Side-chain swaps in a nanobody against phosphoenolpyruvate--glycerone phosphotransferase

The target is phosphoenolpyruvate--glycerone phosphotransferase from the Terrabacteria group.

Target sequence: MTVSLVIVSHSERLAHGVAELAGQMAQGEVTIAVAGGSADGSLGTSIDKVMDALQQANSPDGTLVLLDLGSAVMTTEMAIEALAPEQAERIKISSAPLVEGAVIAAVEASTGSNLDEVAQAAEGAVMVPKVRDKESE

Starting nanobody, numbered sequentially rather than by an antibody scheme: QVQLQESGGGLVQPGGSLRLSCAASGFVGSIYLMRWYRQAPGEEREFVAFIKLSGGRTNYADSVKGRFTISRDNGKNTLYLQMNSLKPEDTAVYFCVALTRMLEQSWGQGTQVTVSS

The two are predicted to dock like this:
Amino acid sequence: MTVSLVIVSHSERLAHGVAELAGQMAQGEVTIAVAGGSADGSLGTSIDKVMDALQQANSPDGTLVLLDLGSAVMTTEMAIEALAPEQAERIKISSAPLVEGAVIAAVEASTGSNLDEVAQAAEGAVMVPKVRDKESE
Amino acid sequence: QVQLQESGGGLVQPGGSLRLSCAASGFVGSIYLMRWYRQAPGEEREFVAFIKLSGGRTNYADSVKGRFTISRDNGKNTLYLQMNSLKPEDTAVYFCVALTRMLEQSWGQGTQVTVSS
């Protein structure tokens, strides 16, 4: 078993796209579930979708949740509160950028790292620039 | 940019051994993880083994466990795959792959391994 991931996004298509990229980079050894959009598929979040994703991704090694925007935090916290305490204690919500964080987390999880290590790796993504540019202002 | 060059492939009889090498050059300090893949004619690429540069954790595909060993030298610029007890089913092109901390994958050109009497 490995640390699992849940991708929460206001956009259903964005959640699936991030999961696709992260899964391809990890080479298939990591469970990644998605909770994208409102119940009807429009933009927004859904507690029920997040709960379903957390149940699908339940792992004794824990789960890292990645979000598109901070406004998804409340929905995610509410979904976690609805779970059994034992599972809830093994879930961390990441502050990492969604795409880079999910990819790094998936790769780290695929190597057998524990939840704290996976969370730390994902959060490190904020320090890695996409463009190497040292120009002042 | 990381460049990878595989070597050590060839023809070997069943039960024999080969040692593949993968020399890394360029921005090698950016490498996070290294893997071996293989691809037989008409088949999809198959994961063989990985080594994580930090901590040296390794893992293997079930089909090669106990027969293959992934390692790297002290300089950390060369990846090895020691292949023992080779079978005809191990016949494939073997690729070295590096994943960097910038999330870029670099692939070598591949080296042919043929296990045949």

All structures and outcomes here are computed predictions, and none has been confirmed by experiment.

The first variant makes the swap Met102→Trp in the binder's CDR3. The starting design has no reliable placement on the target, so no contacts can be assigned to Met102. The variant ranks about the same, and the start remains the template, the design on which swaps are made. Trp102 lies against target Val128 and Arg132 and hydrogen-bonds to the backbone of target Pro129, but these contacts bring no evident gain.

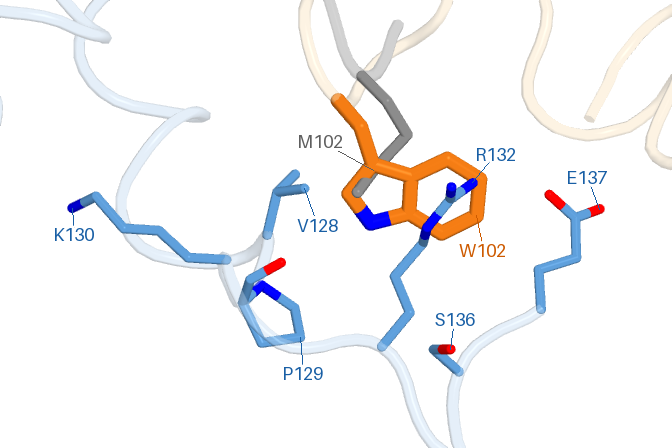
Met102→Trp near target Val128, Pro129 and Arg132, with the old side chain gray, the new one orange and target residues blue. Throughout, dashed lines are the polar contacts of just the one model drawn; the discussion ignores those that don't recur across predictions.

Gly55→Asp + Met102→Trp pairs a CDR2 swap with the same CDR3 swap, again with no dependable contacts for the old residues. This variant ranks better and becomes the template. Trp102 rests on target Arg132, while Asp55 has no consistent partner. Since tryptophan alone made little difference, the aspartate seems to matter, by itself or in combination, though the contacts do not show how.

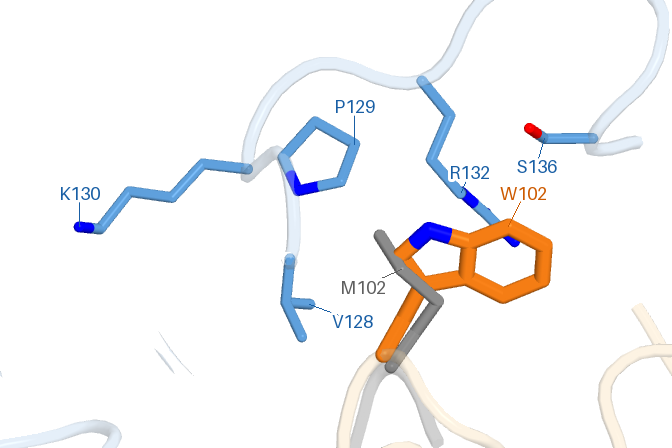
Met102→Trp beside target Val128, Pro129 and Arg132.

Phe50→Leu + Leu99→Ile alters a CDR2 residue that touches target Thr111 and a CDR3 residue that touches target Val107. The ranking hardly moves, and the template stays. Leu50 meets target Ser110 and Thr111, and Ile99 shifts to target Met25. Binder Arg57 gains contact with target Thr111 and binder Asn59 hydrogen-bonds to the backbone of target Ser110, while binder Phe27 leaves target Ser136. The gains and losses may simply cancel.

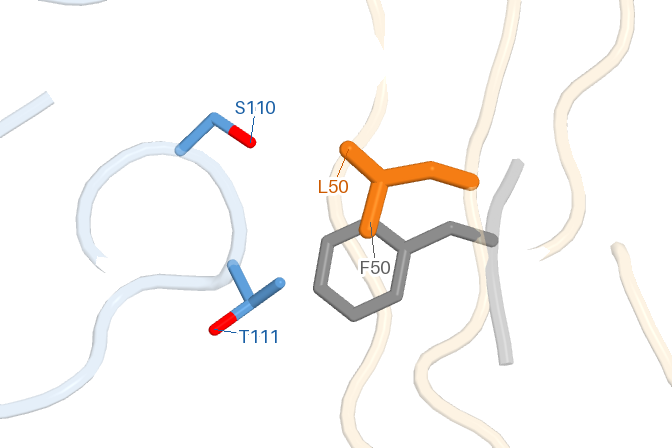
Phe50→Leu beside target Ser110 and Thr111.

In Leu33→Val + Arg101→Ser, the old CDR1 leucine sits against target Thr111, and the old CDR3 arginine only grazes target Val128. Predicted binding is essentially unchanged, so neither swap is kept. Val33 just reaches target Val107, and Ser101 stays at the fringe of target Val128. Neither of the larger side chains appears essential in this template.

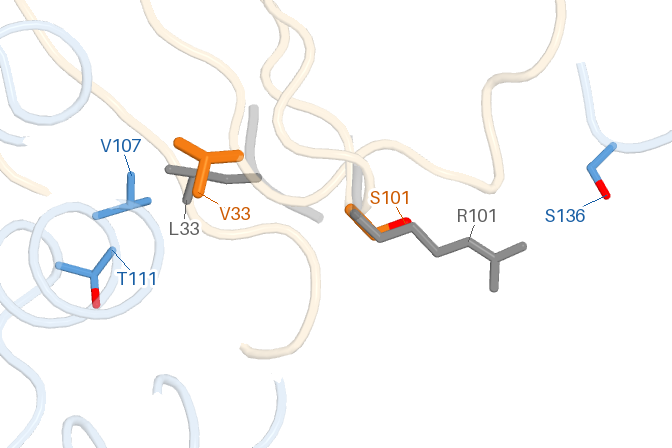
Leu33→Val + Arg101→Ser with target Val107, Thr111 and Ser136.

Arg57→Glu reverses the charge of a CDR2 residue that hydrogen-bonds to target Ser113 and forms a salt bridge with target Glu117. The variant is predicted to bind far worse and is dropped. It has no dependable placement on the target. A likely reason is that the swap replaces attraction to target Glu117 with repulsion between carboxylates, while also removing a hydrogen-bond donor.

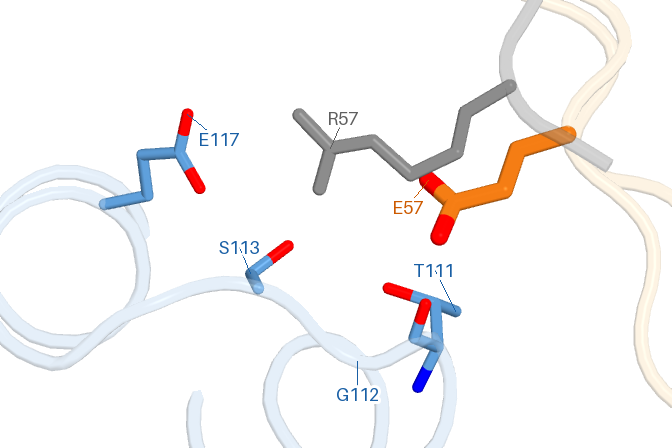
Arg57→Glu near target Thr111, Ser113 and Glu117.

Leu99→Phe replaces the CDR3 leucine lying on target Val107. It outperforms the template in silico and is carried forward. Phe99 covers target Met25, Val103 and Val107, although binder Leu103 loses touch with target Val103. The ring probably spans this hydrophobic, helical patch, where leucine and isoleucine each reached only a part.

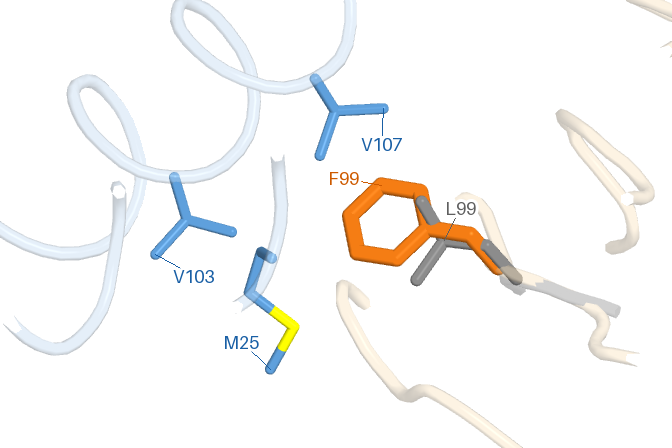
Leu99→Phe with target Met25, Val103 and Val107.

Arg101→Ser, now on its own, shortens the CDR3 residue that brushes target Val128. The variant ranks level with the template and is not adopted. Ser101 makes the same marginal contact, which suggests the position contributes little. Elsewhere, binder Arg35 picks up target Gln27, and binder Arg57 loses its salt bridge to target Glu117. That bridge can evidently lapse at little net cost, so its loss alone may not account for the effect of Arg57→Glu.

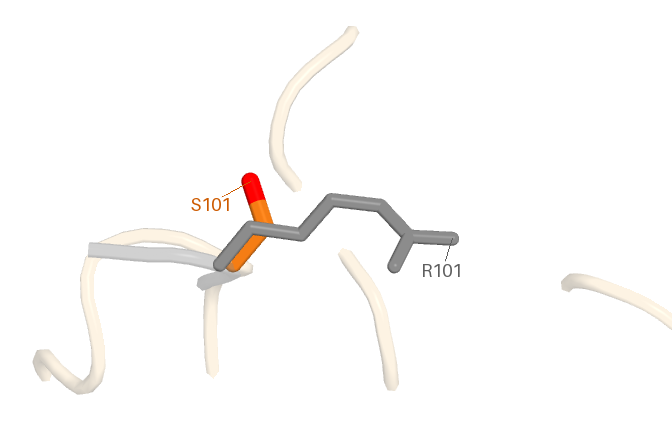
Arg101→Ser, with no target residue near enough to draw.

Tyr32→Gln + Gln105→Leu changes a CDR1 tyrosine hydrogen-bonded to target Glu108 and a CDR3 glutamine resting on target Met25. The pair is expected to help, and both swaps enter the template. Gln32 has no lasting contact, while Leu105 stays on target Met25. Leucine plausibly suits the nonpolar methionine better than glutamine does, but neither swap is tested alone, so the gain belongs to the pair.

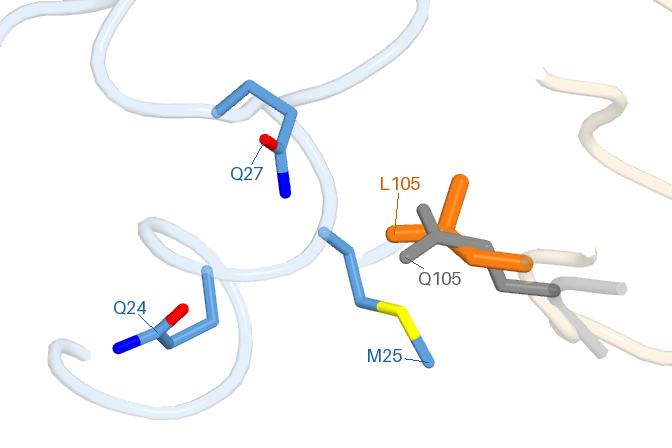
Gln105→Leu beside target Gln24, Met25 and Gln27.

Arg35→Pro replaces a CDR1 residue that hydrogen-bonds to target Ser110. The variant ranks far lower, and the template keeps arginine. No trustworthy arrangement of the complex emerges. Proline cannot supply the side-chain hydrogen bond, and its constrained backbone may also distort the nanobody locally.

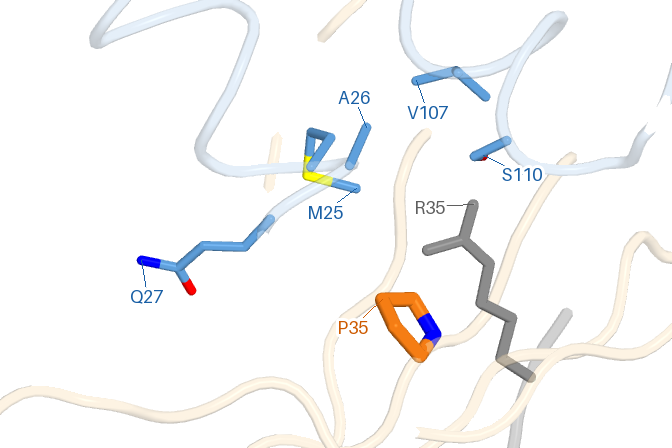
Arg35→Pro near target Met25, Gln27 and Ser110.

Phe27→Gly + Arg35→Trp changes the same arginine, partner of target Ser110, along with a CDR1 phenylalanine lying against target Ser136 and Glu137. It underperforms by a wide margin in silico and is discarded. The binder again cannot be placed with confidence. Both variants lacking Arg35 fare poorly, hinting that a long, flexible polar side chain is needed there, but removal of the Phe27 ring could also be responsible here.

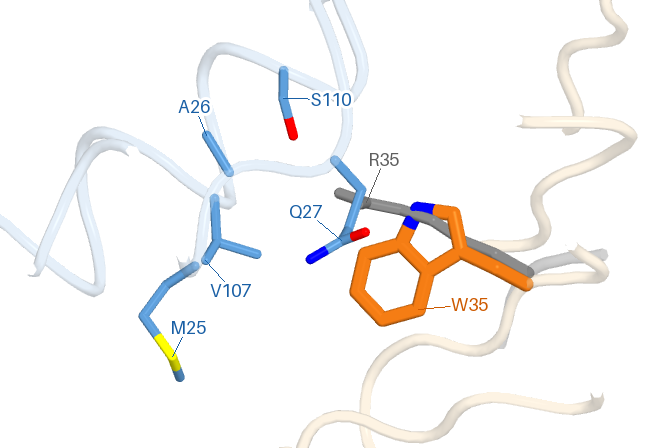
Arg35→Trp near target Met25, Gln27 and Ser110.

Thr58→Ile concerns a CDR2 residue with no persistent target contact. The variant ranks higher and becomes the template. Ile58 has no steady partner either, so the contacts leave the gain unexplained. An indirect effect on the loop that carries binder Arg57 is one possibility.

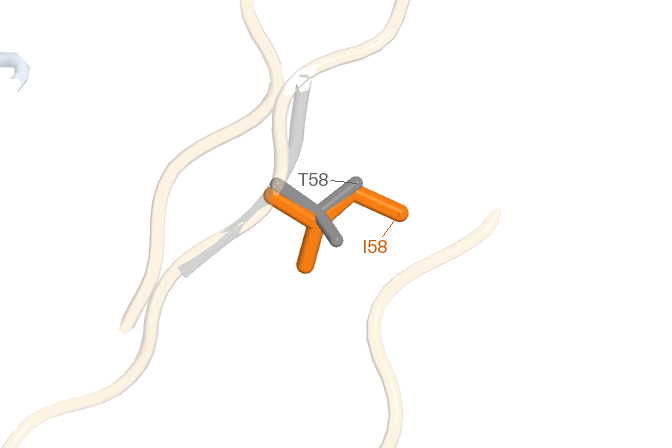
Thr58→Ile, with no target residue within drawing range.

Trp102→Tyr exchanges the CDR3 ring that rests on target Arg132. The effect on predicted binding is negligible, and tryptophan stays. Tyr102 touches target Pro129 and Arg132, while binder Phe27 loses target Glu137. Either aromatic ring seems able to lie against the arginine.

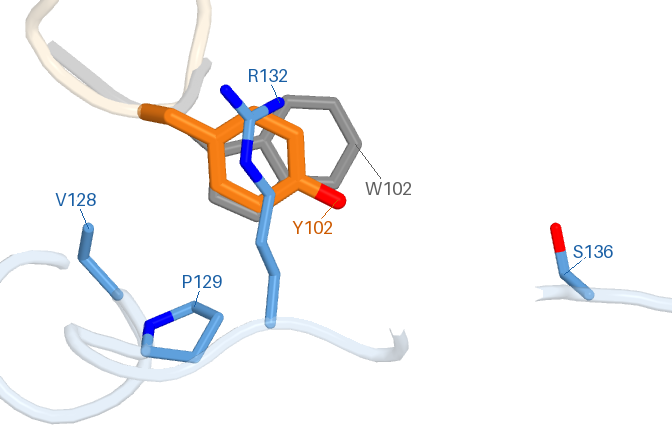
Trp102→Tyr with target Val128, Pro129 and Arg132.

Arg101→Trp puts a large ring at the CDR3 position that skims target Val128. The ranking is much the same, and the template is retained. Trp101 settles against target Pro129, and binder Phe27 again parts from target Glu137. With arginine, serine and tryptophan performing alike, this position appears tolerant.

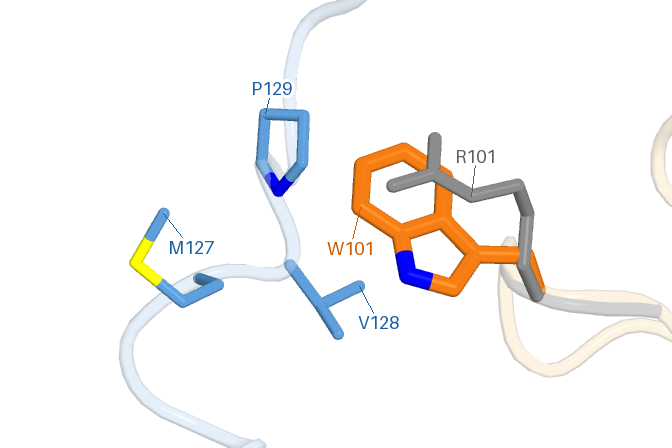
Arg101→Trp beside target Met127, Val128 and Pro129.

Phe99→Leu + Leu103→Gln lies wholly in CDR3. In the template, Phe99 contacts target Met25, Val103 and Val107, and binder Leu103 contacts target Glu100, Val103, Ile104 and Val128. The pair is expected to hurt greatly and is rejected. No reliable binding geometry remains. Shrinking one side chain and making the other polar probably undermines the hydrophobic center of the interface. Leucine ranked below phenylalanine at position 99 earlier, but the share due to Gln103 is unknown.

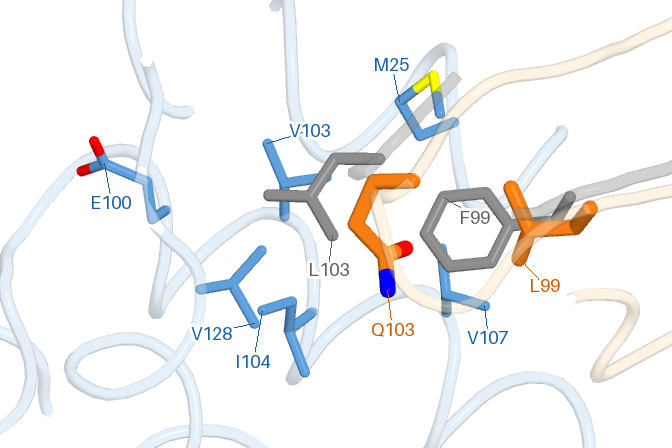
Phe99→Leu + Leu103→Gln with target Met25, Glu100, Val103, Ile104, Val107 and Val128.

Lys52→Arg + Leu105→Ile involves a CDR2 lysine, salt-bridged to target Glu108 and hydrogen-bonded to target Ser113, and the CDR3 leucine on target Met25. The variant ranks worse and is set aside. Arg52 keeps the salt bridge but hydrogen-bonds to target Thr111 instead, and Ile105 touches target Gln24 and Met25. Binder Leu33 and Arg35 also reach target Met25, the arginine hydrogen-bonding to its backbone. However, binder Tyr37 loses target Gln27, and binder Arg57 loses target Ser113 and Glu117. Together, these conservative swaps seem to shift the binder into a less favorable fit.

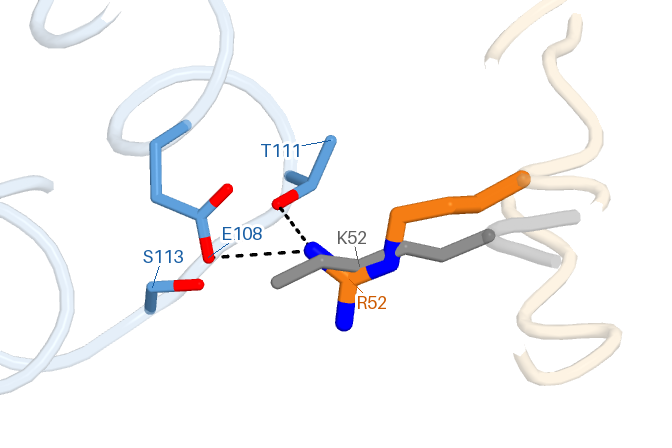
Lys52→Arg near target Glu108, Thr111 and Ser113.

The best design overall carries Tyr32→Gln + Gly55→Asp + Thr58→Ile + Leu99→Phe + Met102→Trp + Gln105→Leu. It is predicted to bind far better than the start, with moderate confidence in the modelled interface.

Final sequence: QVQLQESGGGLVQPGGSLRLSCAASGFVGSIQLMRWYRQAPGEEREFVAFIKLSDGRINYADSVKGRFTISRDNGKNTLYLQMNSLKPEDTAVYFCVAFTRWLELSWGQGTQVTVSS

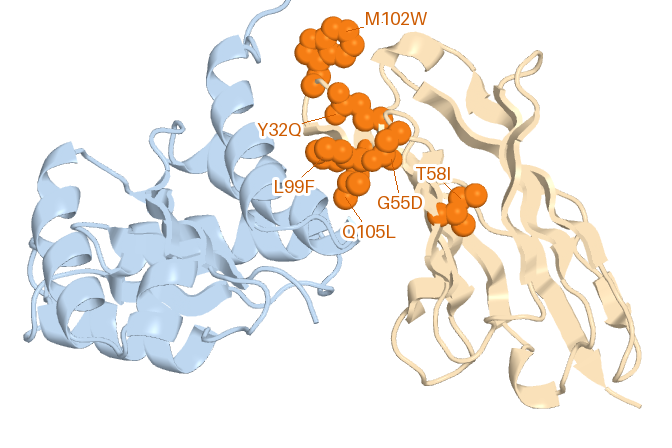
The whole final complex, with the target pale blue, the binder pale orange and the side chains that differ from the start as orange spheres.

Against this target, the predictions favor a hydrophobic CDR3 over the helical patch of target Met25, Val103, Ile104 and Val107. Phenylalanine at binder position 99 has the clearest support, accompanied by leucines at 103 and 105. Target Arg132 is met by tryptophan or tyrosine at binder position 102 and by a salt bridge from binder Glu104. The favored polar contacts come from basic binder residues: Lys52 with target Glu108, Arg57 with target Ser113 and Glu117, and Arg35 with target Ser110. Around them, binder Leu33 and Phe50 cover target Thr111, and framework Tyr37 and Trp107 lie on target Gln27.

The predictions also favor keeping binder Asp55 and Ile58, for reasons the contacts do not reveal, and leave position 101 fairly free. They disfavor an acid at 57 and proline at 35. On the evidence of paired swaps only, they also argue against tryptophan at 35 with glycine at 27, a smaller residue at 99 with a polar one at 103, and arginine at 52 with isoleucine at 105.